# Side-chain swaps in a minibinder for a bacterial DUF4365 domain-containing protein

Target, a bacterial DUF4365 domain-containing protein: MSRKKIGQSDIIGQQGINIIEEVVLSMGFLWYPTGGVEAGIDGIIEIRDFQTGEVTNCILQVQSKATQKTLLQAENENSFEYRFEERDIDYWLQGNAPVILIVIKTSTKEAFWIAVKDYSCDAKRISILLYITKLWEHPGDW

Starting binder: QMLLAIQLGIFNSAIRSGMLPVEVMQYLYDRPKQIMEEGAREPLLKKQADLVFKDAKERIERRKAEDAAAQ

Modelled complex:
Amino acid sequence: MSRKKIGQSDIIGQQGINIIEEVVLSMGFLWYPTGGVEAGIDGIIEIRDFQTGEVTNCILQVQSKATQKTLLQAENENSFEYRFEERDIDYWLQGNAPVILIVIKTSTKEAFWIAVKDYSCDAKRISILLYITKLWEHPGDW
Amino acid sequence: QMLLAIQLGIFNSAIRSGMLPVEVMQYLYDRPKQIMEEGAREPLLKKQADLVFKDAKERIERRKAEDAAAQ
Repeated sequence: MSRKKIGQSDIIGQQGINIIEEVVLSMGFLWYPTGGVEAGIDGIIEIRDFQTGEVTNCILQVQSKATQKTLLQAENENSFEYRFEERDIDYWLQGNAPVILIVIKTSTKEAFWIAVKDYSCDAKRISILLYITKLWEHPGDW
Repeated sequence: QMLLAIQLGIFNSAIRSGMLPVEVMQYLYDRPKQIMEEGAREPLLKKQADLVFKDAKERIERRKAEDAAAQ
């Protein structure tokens, strides 16, 4: 008898989305998961004033990648590579809402992020997610 | 520390977007800063938080100055 199967990577991916949702809600913001057909955005954050409850209709789009790997491609103390298709990069850049990409290493309890439009100084590059502290949008900190 | 890193990233992306009104940026600022100051313990996370909030403060002040000049 063959039973239905769900891949481990799908479980890990959902775990990553759940972690992000918890953080968003703890900040007092709204979270709108994308359901059904989606093109590379796992959810939408709406900024909310956590003291007054006022909503803003200001949104941030979120794409997450979660992995159990302890080492990512070409990882060192400063950076690692994460490959994306060029069409996914183009999709994220062409919108008028900010996009944050979050990479979660569930094995080591680490998270890394990039504001995709800031990364667009080299928009045709795919595959490099800079390690957080020394390669971000503050070039004078090298 | 993972959850704080995610929170910092969300705040940073929101502020740096260039799409938020300055009044939205202003009322976002204080709570994430307080949370990071009280909770961040890893040296790299603390350094990231310092850089993010310095950049955010500069962006907010720049937008206020631009708005004042346009009046």

Every structure and binding outcome here is computed, and none comes from a measurement.

## A40V

Does A40V weaken the interaction between the binder and the target?

Prediction: No, the modelled interaction is essentially unaffected. Binder position 40 lies in a loop, where neither alanine nor valine keeps contact with the target. The starting sequence remains the working design, the best so far, against which each new mutant is judged.

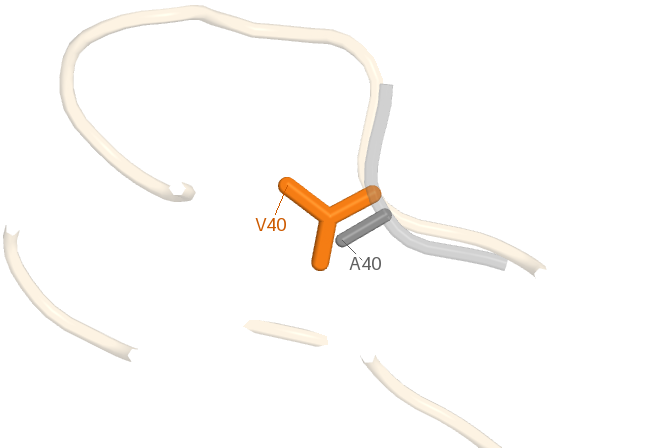
A40V, with the old side chain gray and the new one orange; target residues, blue in close-ups, are too distant to appear here. Throughout, dashed lines are the polar contacts of just the one model drawn; only those that persist from model to model count as bonds in the text.

## R16Y

What effect does R16Y have on affinity?

Prediction: Computed affinity decreases. Arg16, on binder helix 1, forms a salt bridge with target Asp118. Tyrosine still touches that aspartate and hydrogen-bonds to it, so the missing positive charge is the likely cost. Arg16 stays.

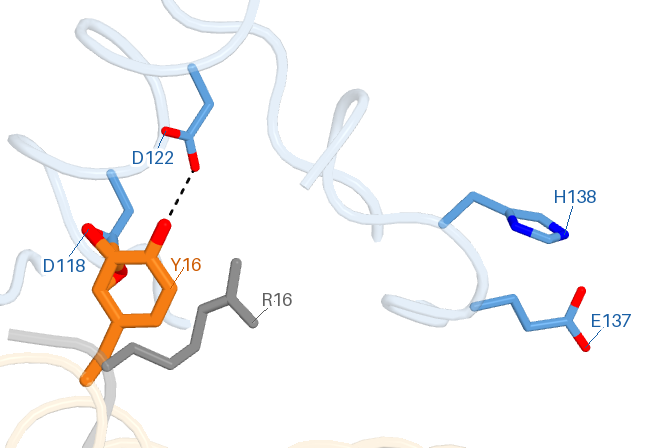
R16Y with target Asp118, Asp122, Glu137 and His138.

## I10S+R31M

Is I10S+R31M worth synthesizing if the goal is tighter binding?

Prediction: No, it is expected to bind far worse. In the working design, Ile10 on helix 1 rests against target Met27, Phe29 and Ile45, while Arg31 on helix 2 meets target Phe50. The mutant cannot be placed reliably on the target, so its contacts are unknown. A small polar serine would plausibly suit that greasy patch poorly, but either swap could be responsible. Both are dropped.

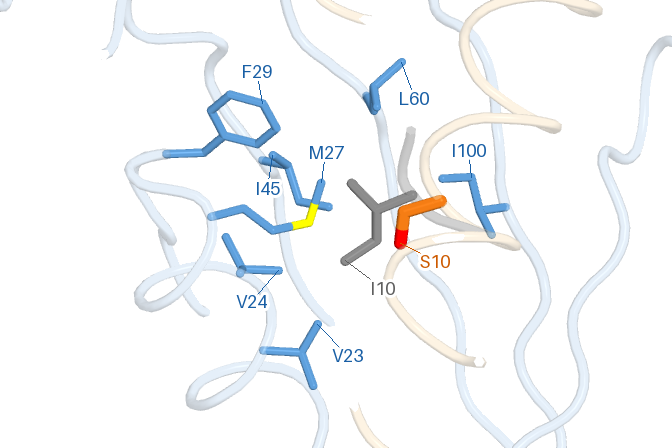
I10S with target residues including Met27, Phe29 and Ile45.

## L20Y

What does L20Y do to affinity for the target?

Prediction: It leaves computed affinity about the same. Leu20, in a binder loop, touches target Cys58. Tyrosine keeps that contact, reaches target Ile47 and hydrogen-bonds to the backbone of target Ile59, while binder Gln48 loses target Trp136. The exchange brings no evident benefit, and Leu20 stays.

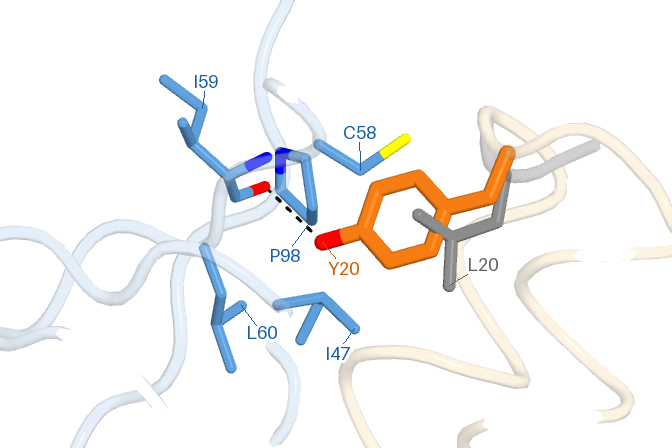
L20Y with target residues including Ile47, Cys58 and Ile59.

## M19F+L20R+R31H

In which direction does M19F+L20R+R31H shift affinity?

Prediction: Downward; expected affinity drops sharply. In the binder loop, Phe19 keeps methionine's contact with target Pro98 and adds target Cys58, but Arg20 only grazes the cysteine that leucine lay against. Binder His31 still meets target Phe50. A charge beside this nonpolar patch may be costly, although the three effects cannot be separated. None of the swaps is kept.

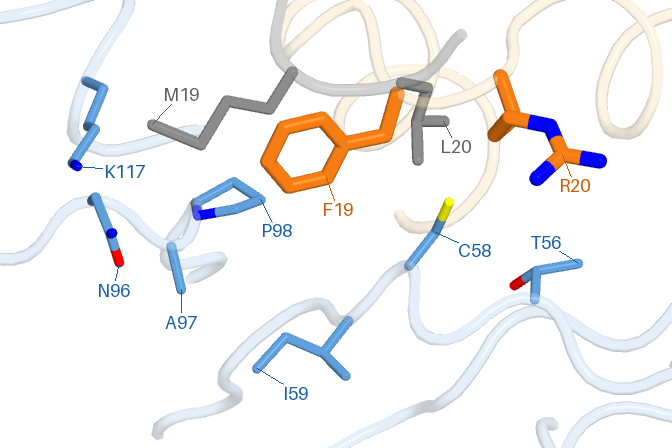
M19F+L20R with target residues including Thr56, Cys58 and Pro98.

## S13L+R41K

Would S13L+R41K compromise the binder's hold on the target?

Prediction: Unlikely; the hold is expected to tighten. Ser13, on binder helix 1, touches target Leu60 and Ile100. Leucine keeps both and extends to target Pro98, Val99, Ala115 and Trp142. Nearby, binder Arg16 gains target Trp136 and Trp142, and binder Leu8 eases off target Trp113.

Binder loop position 41 has no lasting target contact with either side chain. Better filling of a hydrophobic hollow by Leu13 is therefore the likelier explanation, though it is not tested alone. Both swaps enter the working design.

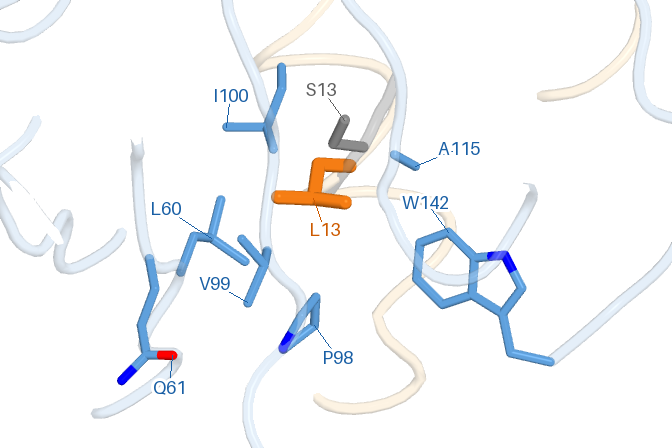
S13L with target residues including Leu60, Pro98, Val99, Ile100 and Ala115.

## Y27R

Does Y27R weaken the interaction?

Prediction: No, the modelled interaction tightens. Tyr27, on binder helix 2, lies against target Asp49. Arginine forms a salt bridge with it and also touches target Gln51. A positive side chain probably complements this loop's carboxylate better than a neutral ring does. Y27R joins the working design.

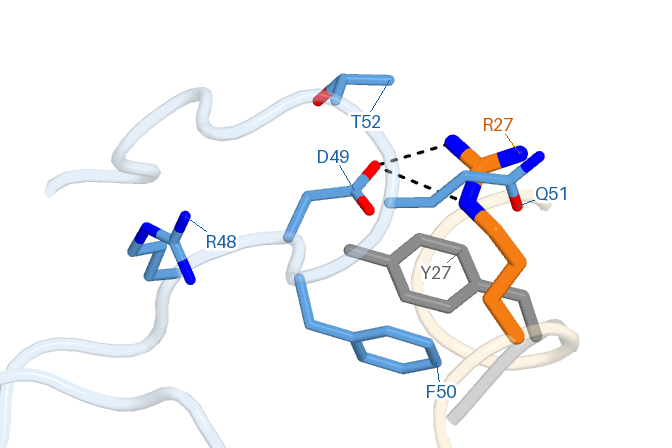
Y27R with the target loop from Arg48 to Thr52.

## I6L

How does I6L affect the binder's affinity?

Prediction: There is no discernible effect on computed affinity. On binder helix 1, either isomer sits against target Val23, Ile102 and Ala111, and in the mutant binder Gln7 also reaches that valine. The patch seems to accept both branching patterns. Ile6 stays.

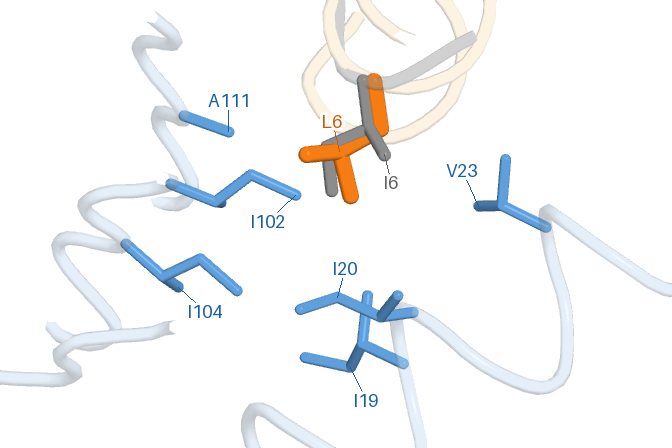
I6L with target residues including Val23, Ile102 and Ala111.

## L8F+R16L

Is L8F+R16L worth making for tighter binding?

Prediction: No, its predicted binding is much worse. Binder position 8, on helix 1, only brushes target Trp113 as either residue. Binder Arg16 pairs with target Asp118, touches target Pro139 and Trp142, and hydrogen-bonds to the backbone of target Gly140. Leucine retains only a glancing contact with the aspartate.

Together with R16Y, this suggests that the arginine matters, although a cost from Phe8 cannot be excluded. Neither swap is kept.

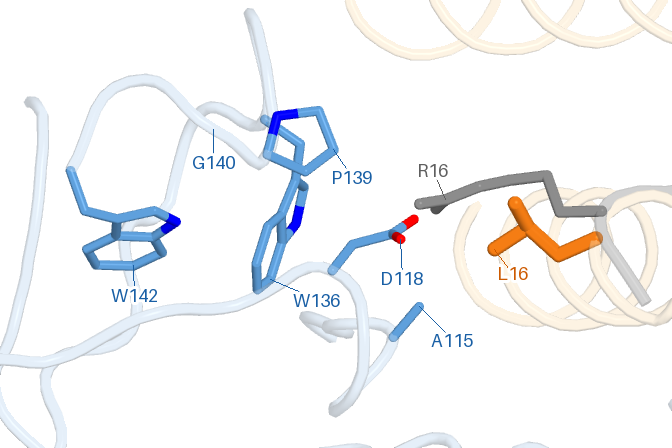
R16L with target residues including Asp118, Pro139, Gly140 and Trp142.

## A14G

What does A14G do to affinity?

Prediction: It leaves expected affinity alone. Ala14, on binder helix 1, touches target Ile47, whereas glycine merely skims target Leu60. Binder Met19 picks up target Pro98. The methyl group appears dispensable, but removing it offers no gain, so Ala14 stays.

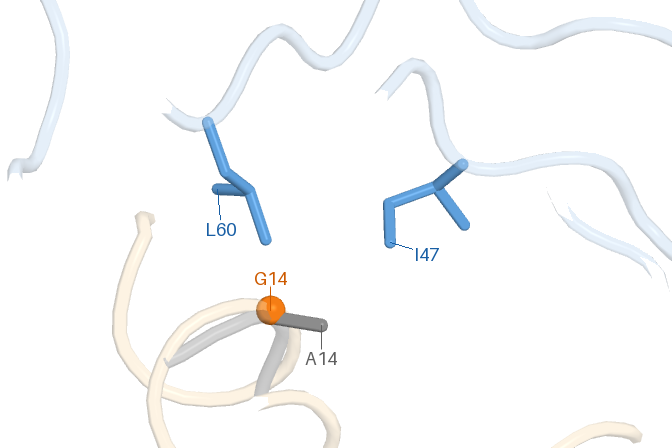
A14G with target Ile47 and Leu60.

## P32Q+A40V+E58K

Which way does P32Q+A40V+E58K move affinity?

Prediction: Upward; computed affinity rises. Direct contacts explain little. None of the old residues steadily touches the target, and of the new ones only Gln32 even grazes it, at target Met27. Elsewhere, binder Arg31 gains a hydrogen bond to that methionine's backbone, and binder Gln7 and Leu8 gain target Val23 and Trp113, respectively. Hydrogen bonds to target Gly140 disappear.

Proline disrupts helical hydrogen bonding, so replacing it may let helix 2 settle better. A40V alone is neutral in the starting design, but E58K on helix 3 could also contribute. All three enter the working design.

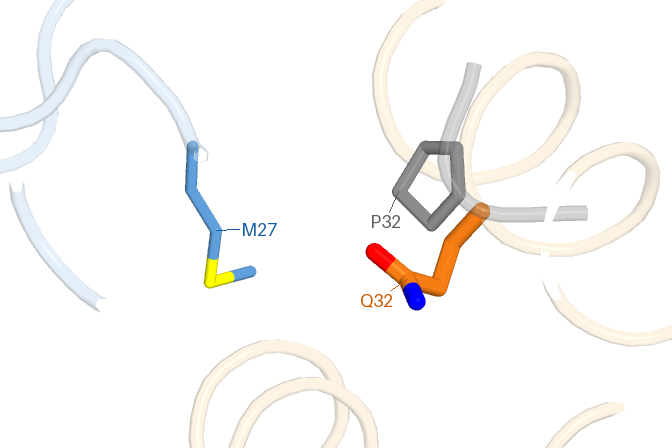
P32Q with target Met27.

## A5E+Q7M+L51K

Would A5E+Q7M+L51K compromise the binder's hold?

Prediction: Unlikely; the modelled hold stays about the same. On binder helix 1, Glu5 preserves alanine's backbone hydrogen bond to target Trp113 and adds packing against it and target Ala111. Binder Met7 meets target Val23 and Met27, as glutamine does. On helix 3, Lys51 trades leucine's faint contact with target Leu135 for a salt bridge to target Glu137, while binder Arg31 loses its packing against target Met27. An added salt bridge thus need not improve a mutant, and these swaps are set aside.

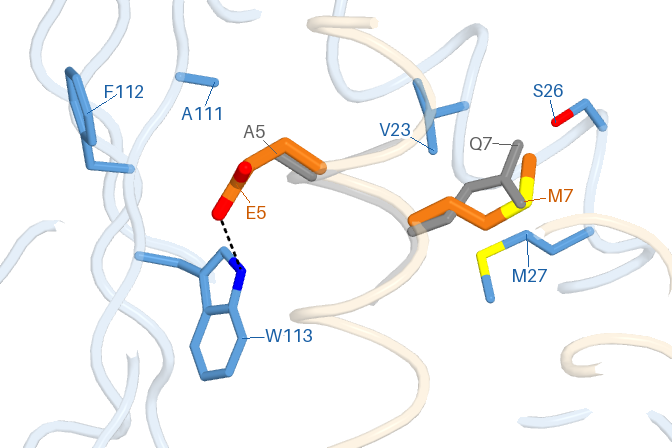
A5E+Q7M with target residues including Val23, Met27, Ala111 and Trp113.

## L20A+L51E

Does L20A+L51E weaken the interaction?

Prediction: No, the computed interaction is essentially unaffected. Binder Leu20 touches target Ile47, Thr56 and Cys58, and alanine keeps only the first. Binder position 51 shifts its faint contact from target Leu135 to Trp136, and binder Arg16 regains its bond to the backbone of target Gly140. Neither leucine seems essential, but the working design keeps both.

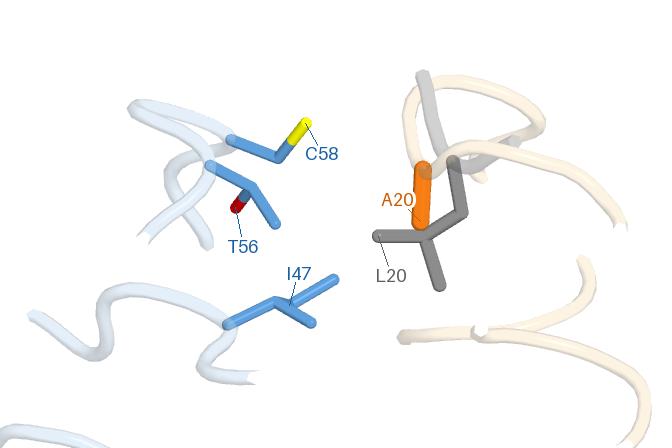
L20A with target Ile47, Thr56 and Cys58.

## P43S

What is the effect of P43S on affinity?

Prediction: Expected affinity shows no discernible change. Neither proline nor serine keeps a target contact at this position on binder helix 3. Contacts shuffle elsewhere, with binder Asn12 gaining target Trp136 and binder Leu8 losing target Trp113, to no apparent advantage. Pro43 stays.

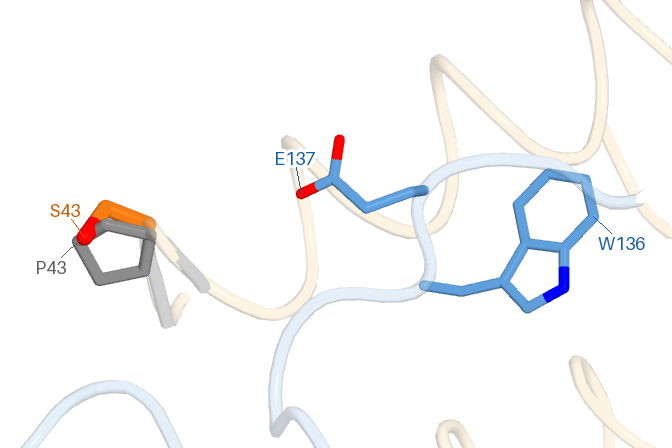
P43S with target Trp136 and Glu137.

## L44M+L51Y

Is L44M+L51Y worth synthesizing for a tighter hold?

Prediction: Probably not; modelled binding looks unchanged. On binder helix 3, Leu44 touches target Lys134 and Leu135, whereas methionine meets target Ile132 and Trp136. Binder Tyr51 loses leucine's light touch on target Leu135. This part of the interface seems tolerant, and neither swap is adopted.

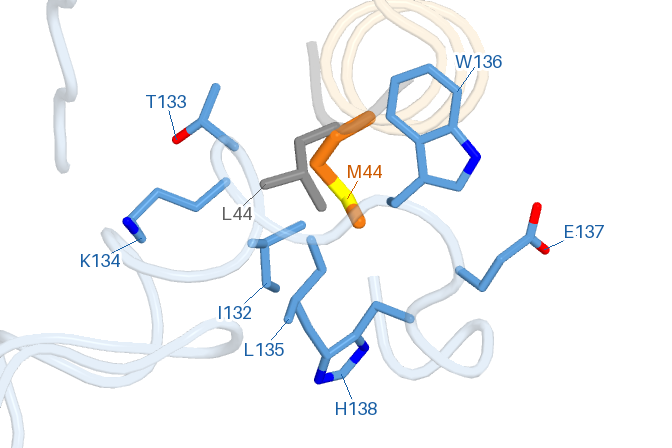
L44M with the target stretch from Ile132 to His138.

## M2Y+I10Q+R31D

What does M2Y+I10Q+R31D do to affinity?

Prediction: It greatly reduces computed affinity. Binder Met2, on helix 1, normally lies against target Ile19, Lys109, Glu110 and Ala111. Binder Ile10 covers target Met27, Phe29 and Ile45, and binder Arg31 engages target Met27 and Phe50. No trustworthy bound arrangement emerges for the mutant.

As in I10S+R31M, position 10 turns polar while Arg31 is lost. Either change could matter, as could M2Y, and all three are dropped.

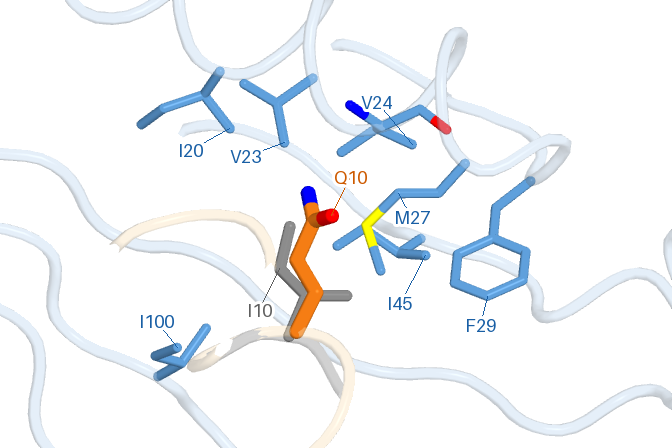
I10Q, with the mutant laid onto the working design's pose, near target residues including Met27, Phe29 and Ile45.

## L13S+R27Y+K58E

In which direction does L13S+R27Y+K58E shift affinity?

Prediction: Downward; expected affinity drops. Each swap restores a starting residue. Binder Ser13 keeps target Leu60 and Ile100 but gives up Pro98, Val99 and Ala115. Binder Tyr27 still touches target Phe50 and Gln51, but lacks the salt bridge to target Asp49 and the hydrogen bond to Gln51. Binder position 58 has no steady contact either way. The lost packing and charge pairing probably explain the drop, in line with the earlier gains. The working design stands.

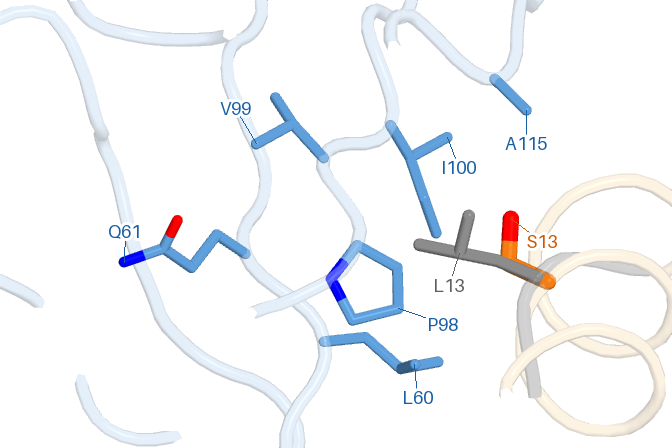
L13S with target residues including Leu60, Pro98, Val99, Ile100 and Ala115.

## What this target wants

The best design carries S13L+Y27R+P32Q+A40V+R41K+E58K and is predicted to bind far better than the start, with a confidently modelled interface.

Its sequence: QMLLAIQLGIFNLAIRSGMLPVEVMQRLYDRQKQIMEEGVKEPLLKKQADLVFKDAKKRIERRKAEDAAAQ

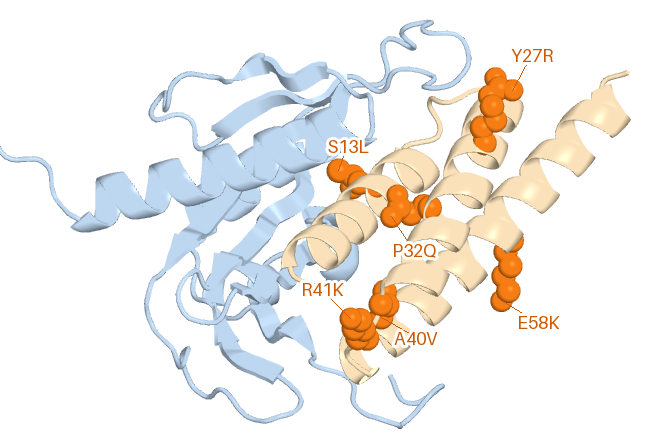
The whole final complex, with the target pale blue, the binder pale orange and side chains that differ from the start as orange spheres.

The predictions favor a hydrophobic face on binder helix 1: isoleucine or leucine at position 6, Ile10 against target Met27, Phe29 and Ile45, and Leu13 among target Leu60, Pro98 and Ile100. They also favor arginine at binder positions 16 and 27, paired with target Asp118 and Asp49, respectively, and single swaps support both. Binder Met2, Arg31 and a proline-free position 32 look worth keeping, though that evidence comes only from combined swaps.

Binder positions 14, 40, 43, 44 and 51 tolerate the replacements tried, and position 20 accepts leucine, tyrosine or alanine. The predictions disfavor removing the charge at binder position 16. With less certainty about the individual cause, they also disfavor a polar residue at 10, serine at 13, arginine at 20 and the loss of Arg31.